The target is the HTH-type transcriptional repressor NemR from Alphaproteobacteria.

Target sequence: MAPATTTETKAVLLREAEVLIRRRGYSGFSYADLSDTVGIRKASIHYHYPTKEMLVVAVLQTYRARYAKGLSSITNKHASALDRIEAYGRLYLTGVEQSLGCLCAALAAELETLPESLRSGTAEFFQEHISWLENIYTEGLATGEVRKTLKAKEAARMIVAALEGALLMERMVAGPQGFKLTLSALRKSLSPCV

Starting binder sequence: METKFERLKRIVHEFADRAEDDDGLWFGVQQYVDLLDSVPGMTDREVDLTARAVLRFMRGSMDPGSPLYKDIKAALEEVLA

All structures and binding effects here are computed predictions, not experimental measurements.

## Design 1

Suppose the binder gets alanine in place of Lys9, serine in place of Thr43 and phenylalanine in place of Glu46. Is binding predicted to drop? Yes, sharply.

Originally, Lys9 has no steady target contact, Thr43 grazes target Thr5, and Glu46 grazes target Thr5, Glu8 and Thr9. The variant cannot be placed reliably, so contacts cannot explain the loss. The starting binder remains the parent, the best design so far.

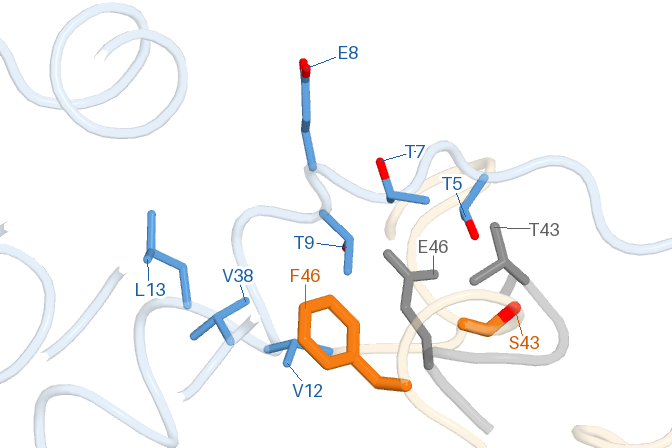
Phe46 and Ser43 overlaid on the parent's pose near target Thr5, Glu8 and Thr9, with old side chains gray, new ones orange and target residues blue. In every panel, a dashed line is a polar contact in that particular model; a bond that most other predictions lack is treated as absent in the text.

## Design 2

Is asparagine in place of the binder's Met42 likely to strengthen binding? No, it is predicted to be neutral.

This loop position barely reaches the target: methionine brushes its Val12, and asparagine its Glu8 and Val12. Binder Gln31 loses its hydrogen bond to target Arg15 without evident cost. The parent stays.

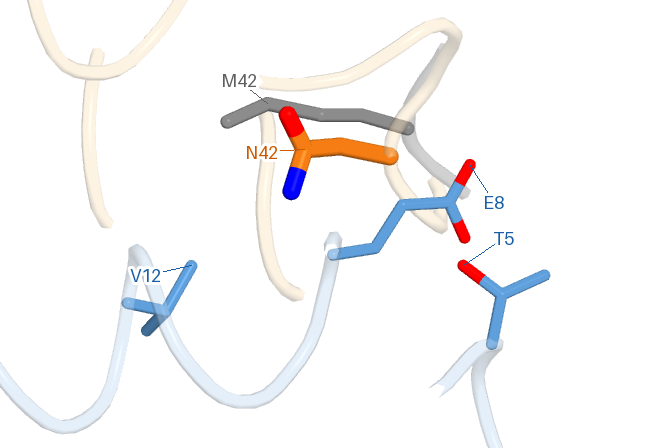
Asparagine in place of Met42, near target Glu8 and Val12.

## Design 3

Is a binder with lysine in place of Gly60 predicted to bind worse than the parent? No, better.

Glycine only skims target Glu97 and Gln98, whereas lysine rests against Gln98, and binder Ser61 gains a hydrogen bond to Glu97. The longer side chain probably adds useful contact and may also steady helix 3. This becomes the parent.

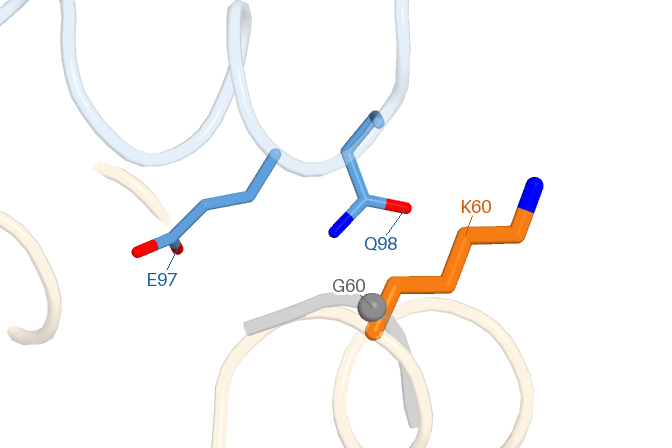
Lysine in place of Gly60, near target Glu97 and Gln98.

## Design 4

Is the binder improved by leucine in place of Phe27 and phenylalanine in place of Tyr32? It appears not; predicted binding worsens greatly.

In helix 2, Leu27 keeps contact with target Arg66, Tyr67 and Leu91 but loses Gly70. Phe32 lies against target Arg15 but lacks the hydroxyl that hydrogen-bonded to it. Either mutation could be responsible, and neither is kept.

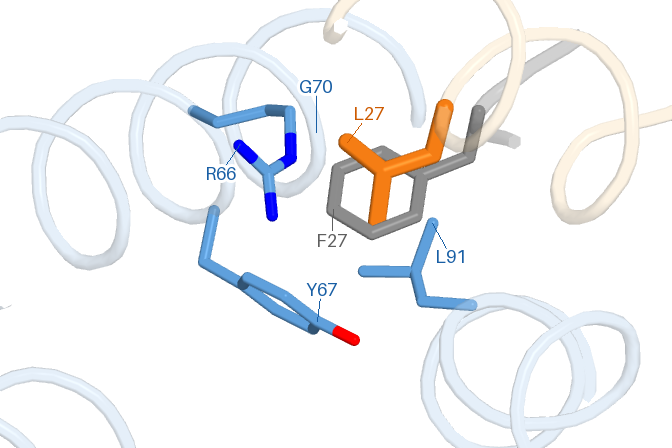
Leucine in place of Phe27, near target Arg66, Tyr67, Gly70 and Leu91.

## Design 5

A quick check on tryptophan in place of the binder's Gln31, aspartate in place of Val33 and lysine in place of Ser61: gain, loss or wash? A predicted loss.

Trp31 touches more of the target but gives up the hydrogen bond to its Arg15, while Asp33 has no steady partner. Lys61 trades hydrogen bonds to target Glu97 and Gln98 for a Glu97 salt bridge, and binder Phe57 loses its hold on target Thr94 and Gln98. The lost hydrogen bonds may outweigh the added packing. The parent stays.

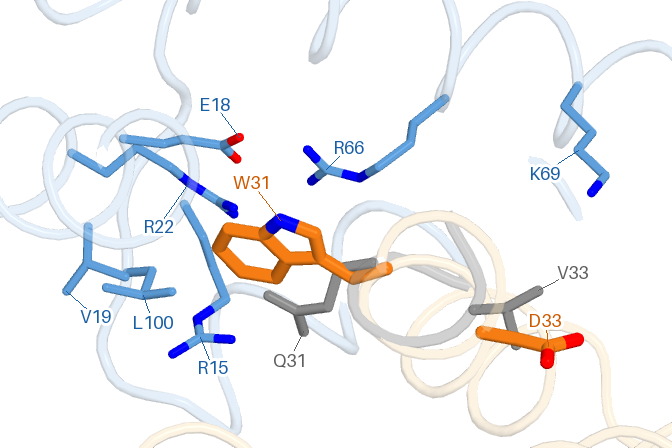
The new Trp31 and Asp33, near target Arg15, Glu18, Arg66 and Lys69.

## Design 6

Assume the binder has glycine in place of Asp34, isoleucine in place of Arg45 and phenylalanine in place of Leu49. Is binding predicted to drop? No, it should stay level.

Gly34 forfeits a salt bridge with target Lys69, and Ile45 loses faint contacts. Phe49 settles against target Glu16 and Thr37, where leucine only grazed Val38. Losses and gains may cancel, and the parent stays.

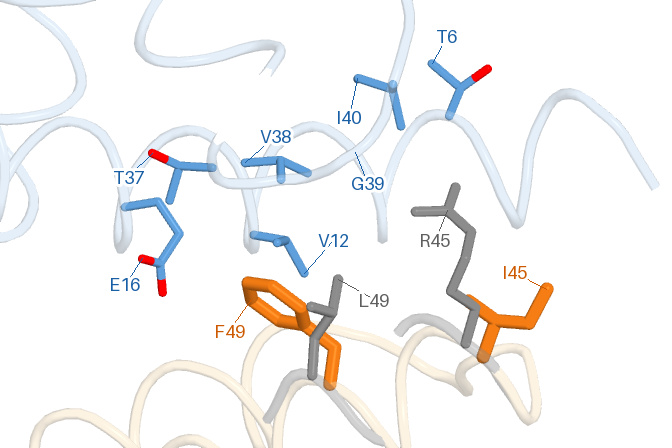
The new Phe49 and Ile45, near target Glu16, Thr37 and Val38.

## Design 7

Are lysine in place of the binder's Glu20, aspartate in place of Leu35 and histidine in place of Arg45 likely to strengthen binding? Yes, that is the prediction.

Leu35 lay against target Ala11 and Val12; aspartate keeps Ala11 and forms a salt bridge with Arg15. His45 hydrogen-bonds to the backbone of target Val38, which arginine only brushed, and Lys20 retains a backbone hydrogen bond to target Lys77. The new charge pair plausibly helps, though no mutation is isolated. All three carry forward.

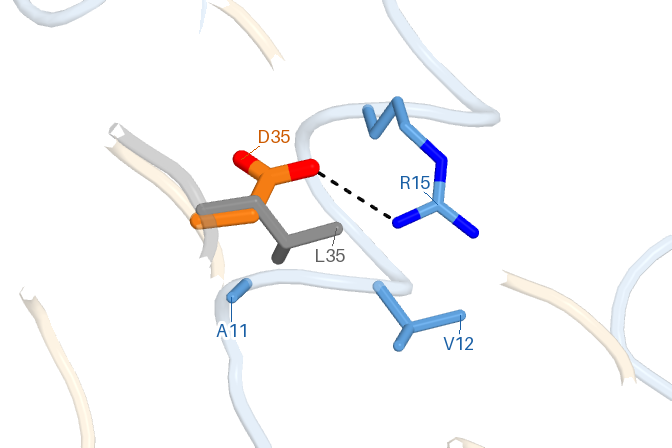
Aspartate in place of Leu35, near target Ala11, Val12 and Arg15.

## Design 8

With glutamate in place of Tyr32, tryptophan in place of Asp35 and histidine in place of Gly41, is the binder predicted to be worse than the parent? Yes, far worse.

The salt bridge to target Arg15 moves from position 35 to 32, replacing tyrosine's packing, and loop residue His41 meets target Glu8. Elsewhere, binder Asp23 loses its salt bridge to target Arg90, and binder Gln30 its hydrogen bond to target Lys69. Relocating the charge apparently cannot compensate. The parent stays.

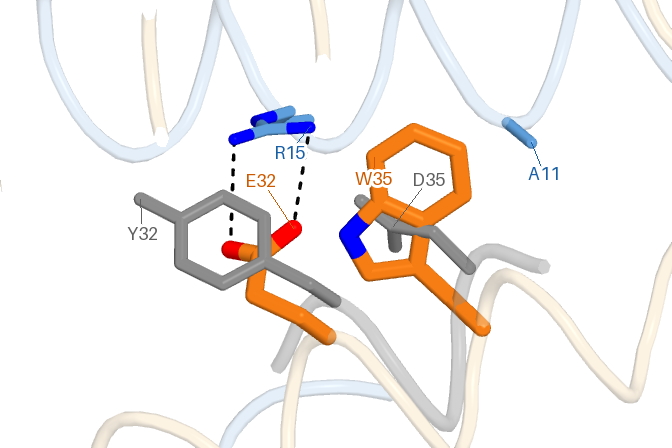
The new Trp35 and Glu32, near target Ala11 and Arg15.

## Design 9

Is the binder improved by phenylalanine in place of Gln31, isoleucine in place of Thr50 and arginine in place of Lys60? It appears not; modelled binding worsens.

The nonpolar Phe31 and Ile50 lose hydrogen bonds to target Glu18 and Arg15, respectively. Arg60 bonds to the backbone of target Gln98 but sits near the target's Arg23. Lost polar contacts and charge repulsion may both contribute. The parent stays.

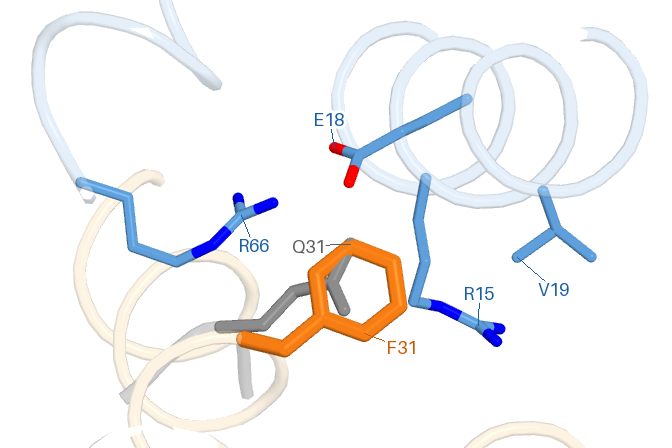
Phenylalanine in place of Gln31, near target Arg15, Glu18, Val19 and Arg66.

## Design 10

Methionine in place of the binder's Gln31, with phenylalanine in place of Glu46: gain, loss or wash? A predicted gain.

Phe46 gives up hydrogen bonds to target Thr9 but keeps touching Glu8, Thr9 and Val12 and adds Ala4, Val38 and Ile40. A ring probably suits this largely nonpolar patch better than an acid beside Glu8. Flexible Met31 still lies along target Arg15 and Arg66, and packs against Glu18 instead of hydrogen-bonding to it. Both carry forward, though neither earns sole credit, and Phe46 was also present in the poorly faring design 1.

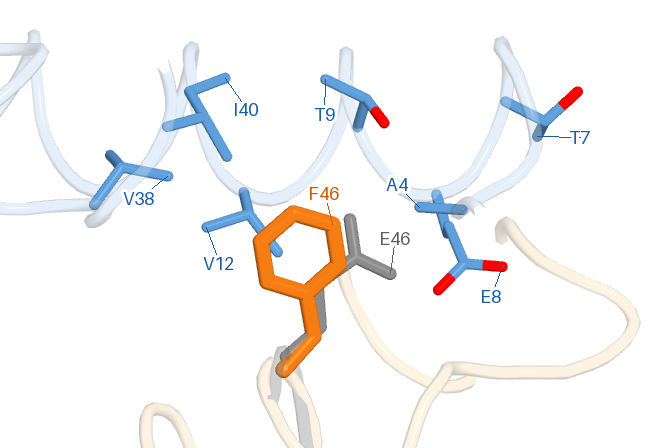
Phenylalanine in place of Glu46, near target Ala4, Val12, Val38 and Ile40.

## Design 11

Assume alanine in place of the binder's Ser38. Is binding predicted to drop? No, it is predicted to hold steady.

Serine skims target Thr7 and Ala11, and alanine only Thr7, so little seems at stake. The parent stays.

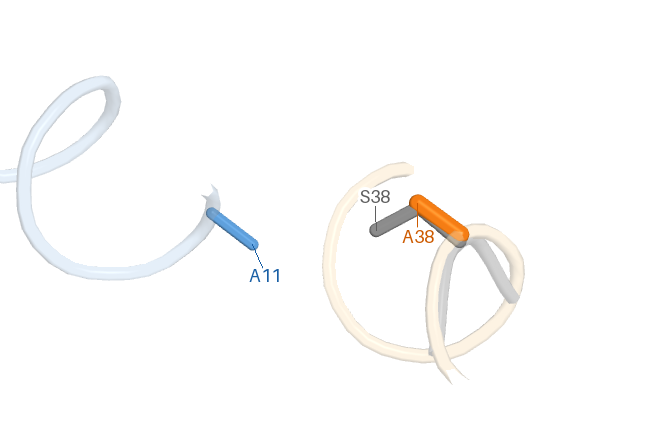
Alanine in place of Ser38, near target Ala11.

## Design 12

Are threonine in place of the binder's Asp34, glutamate in place of Asp35 and leucine in place of Ser61 likely to strengthen binding? No, the predicted effect is neutral.

Thr34 drops the salt bridge to target Lys69, while Glu35 preserves the one to target Arg15. Leu61 exchanges hydrogen bonds for packing against target Thr94, Glu97 and Gln98. The Lys69 bridge again looks dispensable. The parent stays.

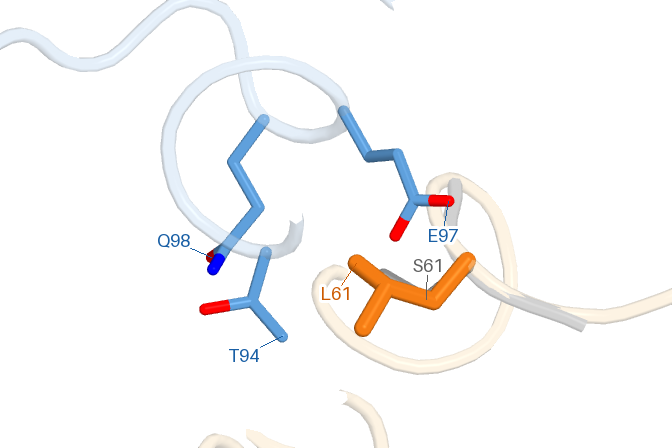
Leucine in place of Ser61, near target Thr94, Glu97 and Gln98.

## Design 13

Is a binder with glycine in place of Lys20 and glutamine in place of Phe27 predicted to bind worse than the parent? Yes, much worse.

In the parent, Lys20's backbone bonds to target Lys77, and Phe27 nestles against target Arg66, Tyr67, Gly70 and Leu91. Glycine might loosen helix 1 and polar glutamine might suit that patch poorly, but no dependable complex emerges to show it. Neither is kept.

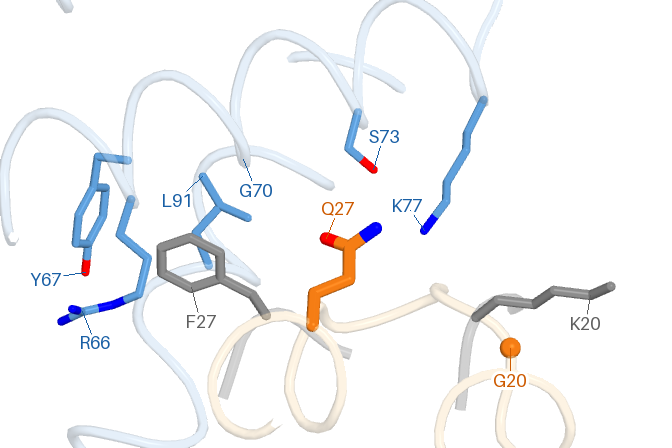
Gln27 and Gly20 overlaid on the parent's pose, near target Tyr67, Lys77 and Leu91.

## Design 14

Is the binder improved by histidine in place of Phe57? It appears not; predicted binding hardly changes.

Packing shifts from target Thr94 to Gln98, and binder Ser61 loses its hydrogen bonds. Position 57 keeps its backbone hydrogen bond to Gln98, which may explain the tolerance. The parent stays.

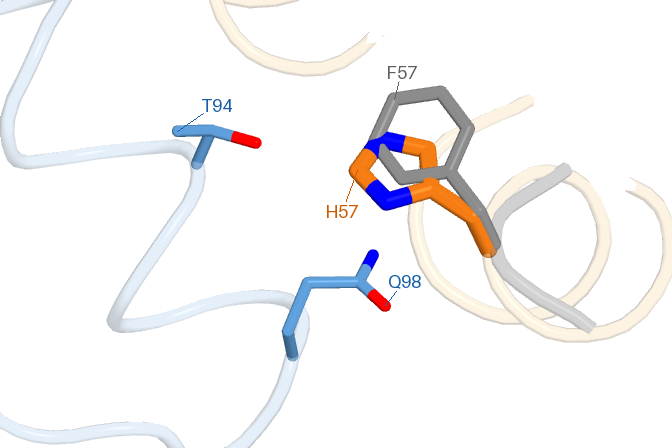
Histidine in place of Phe57, near target Thr94 and Gln98.

## Design 15

A quick check on methionine in place of the binder's Phe27: gain, loss or wash? A predicted wash.

Methionine keeps target Arg66, Tyr67 and Leu91 and loses Gly70, so a ring seems optional. Leucine had the same partners in design 4, suggesting that loss arose from its branched shape or from changing binder Tyr32. The parent stays.

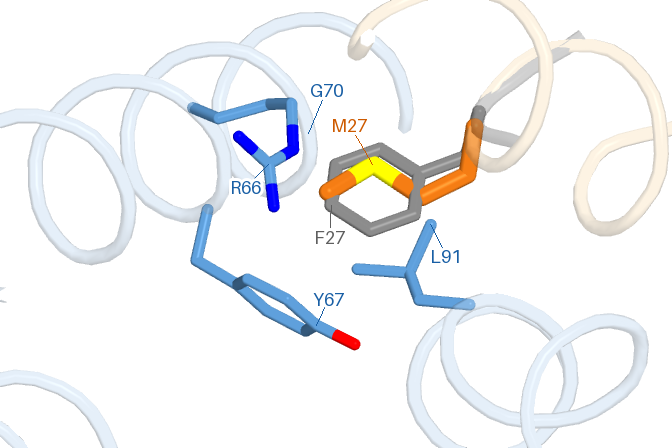
Methionine in place of Phe27, near target Arg66, Tyr67, Gly70 and Leu91.

## Design 16

Suppose the binder gets aspartate in place of both Gln30 and Tyr32. Is binding predicted to drop? Yes, steeply.

In the parent, Gln30 lies against target Arg66 and hydrogen-bonds to Lys69, while Tyr32 leans on target Arg15. Aspartates complement these charges but may be too short to replace the contacts; the variant's placement is too uncertain to tell. The parent stays.

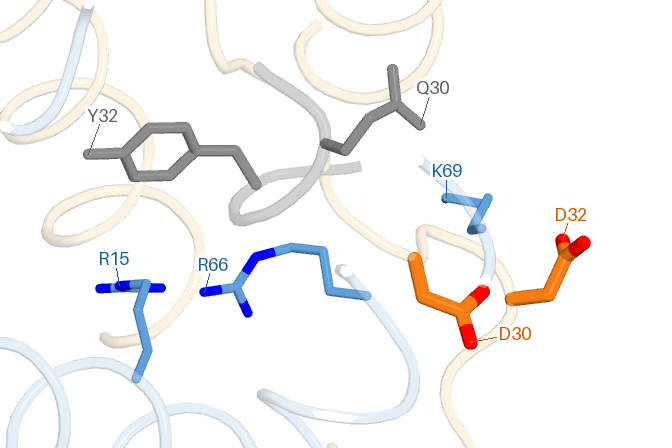
Asp30 and Asp32 overlaid on the parent's pose, near target Arg15, Arg66 and Lys69.

## Design 17

Are glutamate in place of the binder's Asp35, glutamate in place of Pro40 and serine in place of Leu49 likely to strengthen binding? No, they are predicted to be neutral together.

Glu35 maintains the salt bridge to target Arg15. Glu40 loses a faint touch on target Thr7, and Ser49 gives up packing against target Val38, with no apparent net cost. The parent stays.

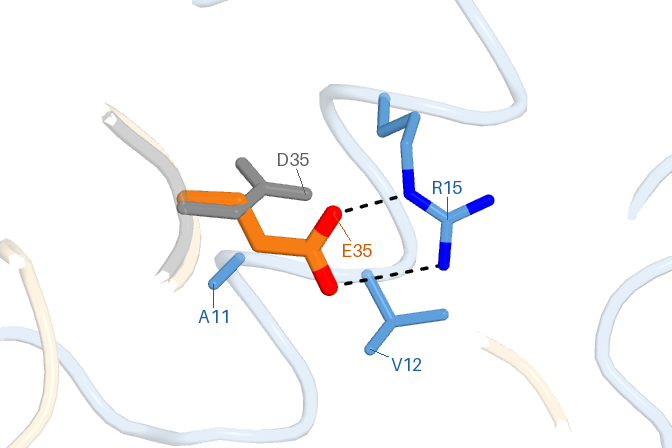
Glutamate in place of Asp35, near target Ala11, Val12 and Arg15.

## Design 18

Is a binder with serine in place of Phe57 predicted to bind worse than the parent? No, they are comparable.

Serine loses the ring's contact with target Thr94 but still offers target Gln98 a hydrogen bond. As with histidine, phenylalanine's bulk seems unnecessary. The parent stays.

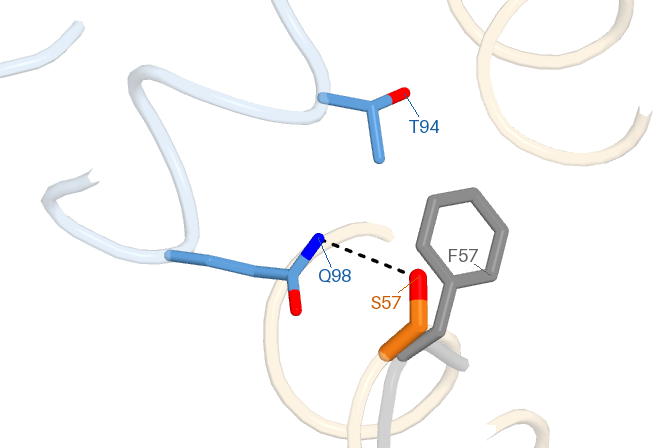
Serine in place of Phe57, near target Thr94 and Gln98.

## What the target wants

The best binder is design 10, predicted to bind far better than the start: METKFERLKRIVHEFADRAKDDDGLWFGVQMYVDDLDSVPGMTDHFVDLTARAVLRFMRKSMDPGSPLYKDIKAALEEVLA

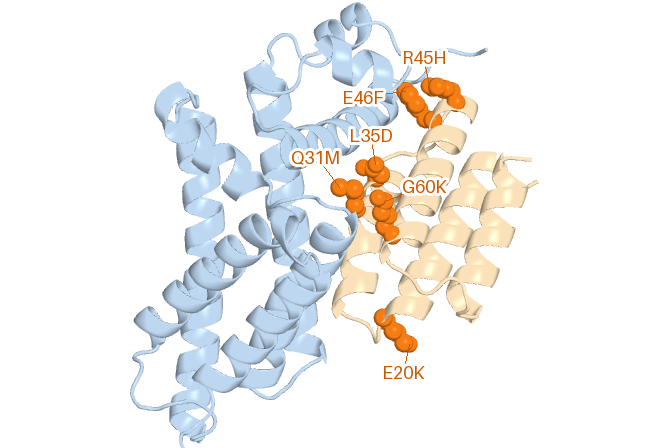
The final complex, with the target pale blue, the binder pale orange and mutated side chains as orange spheres.

This binder carries Lys20, Met31, Asp35, His45, Phe46 and Lys60; only the benefit of Lys60, beside target Gln98, is isolated. The predictions favor nonpolar side chains at two sites: phenylalanine or methionine at 27 against target Tyr67 and Leu91, and phenylalanine at 46 against target Val12, Val38 and Ile40. They also favor surrounding target Arg15 with Met31, Tyr32, Thr50 and either acid at 35. Binder positions 34, 38, 42, 49 and 57 tolerate the changes tried.

The predictions disfavor replacing Tyr32, aromatic residues at 31, tryptophan at 35 and glutamine at 27, although each warning comes from designs with several mutations.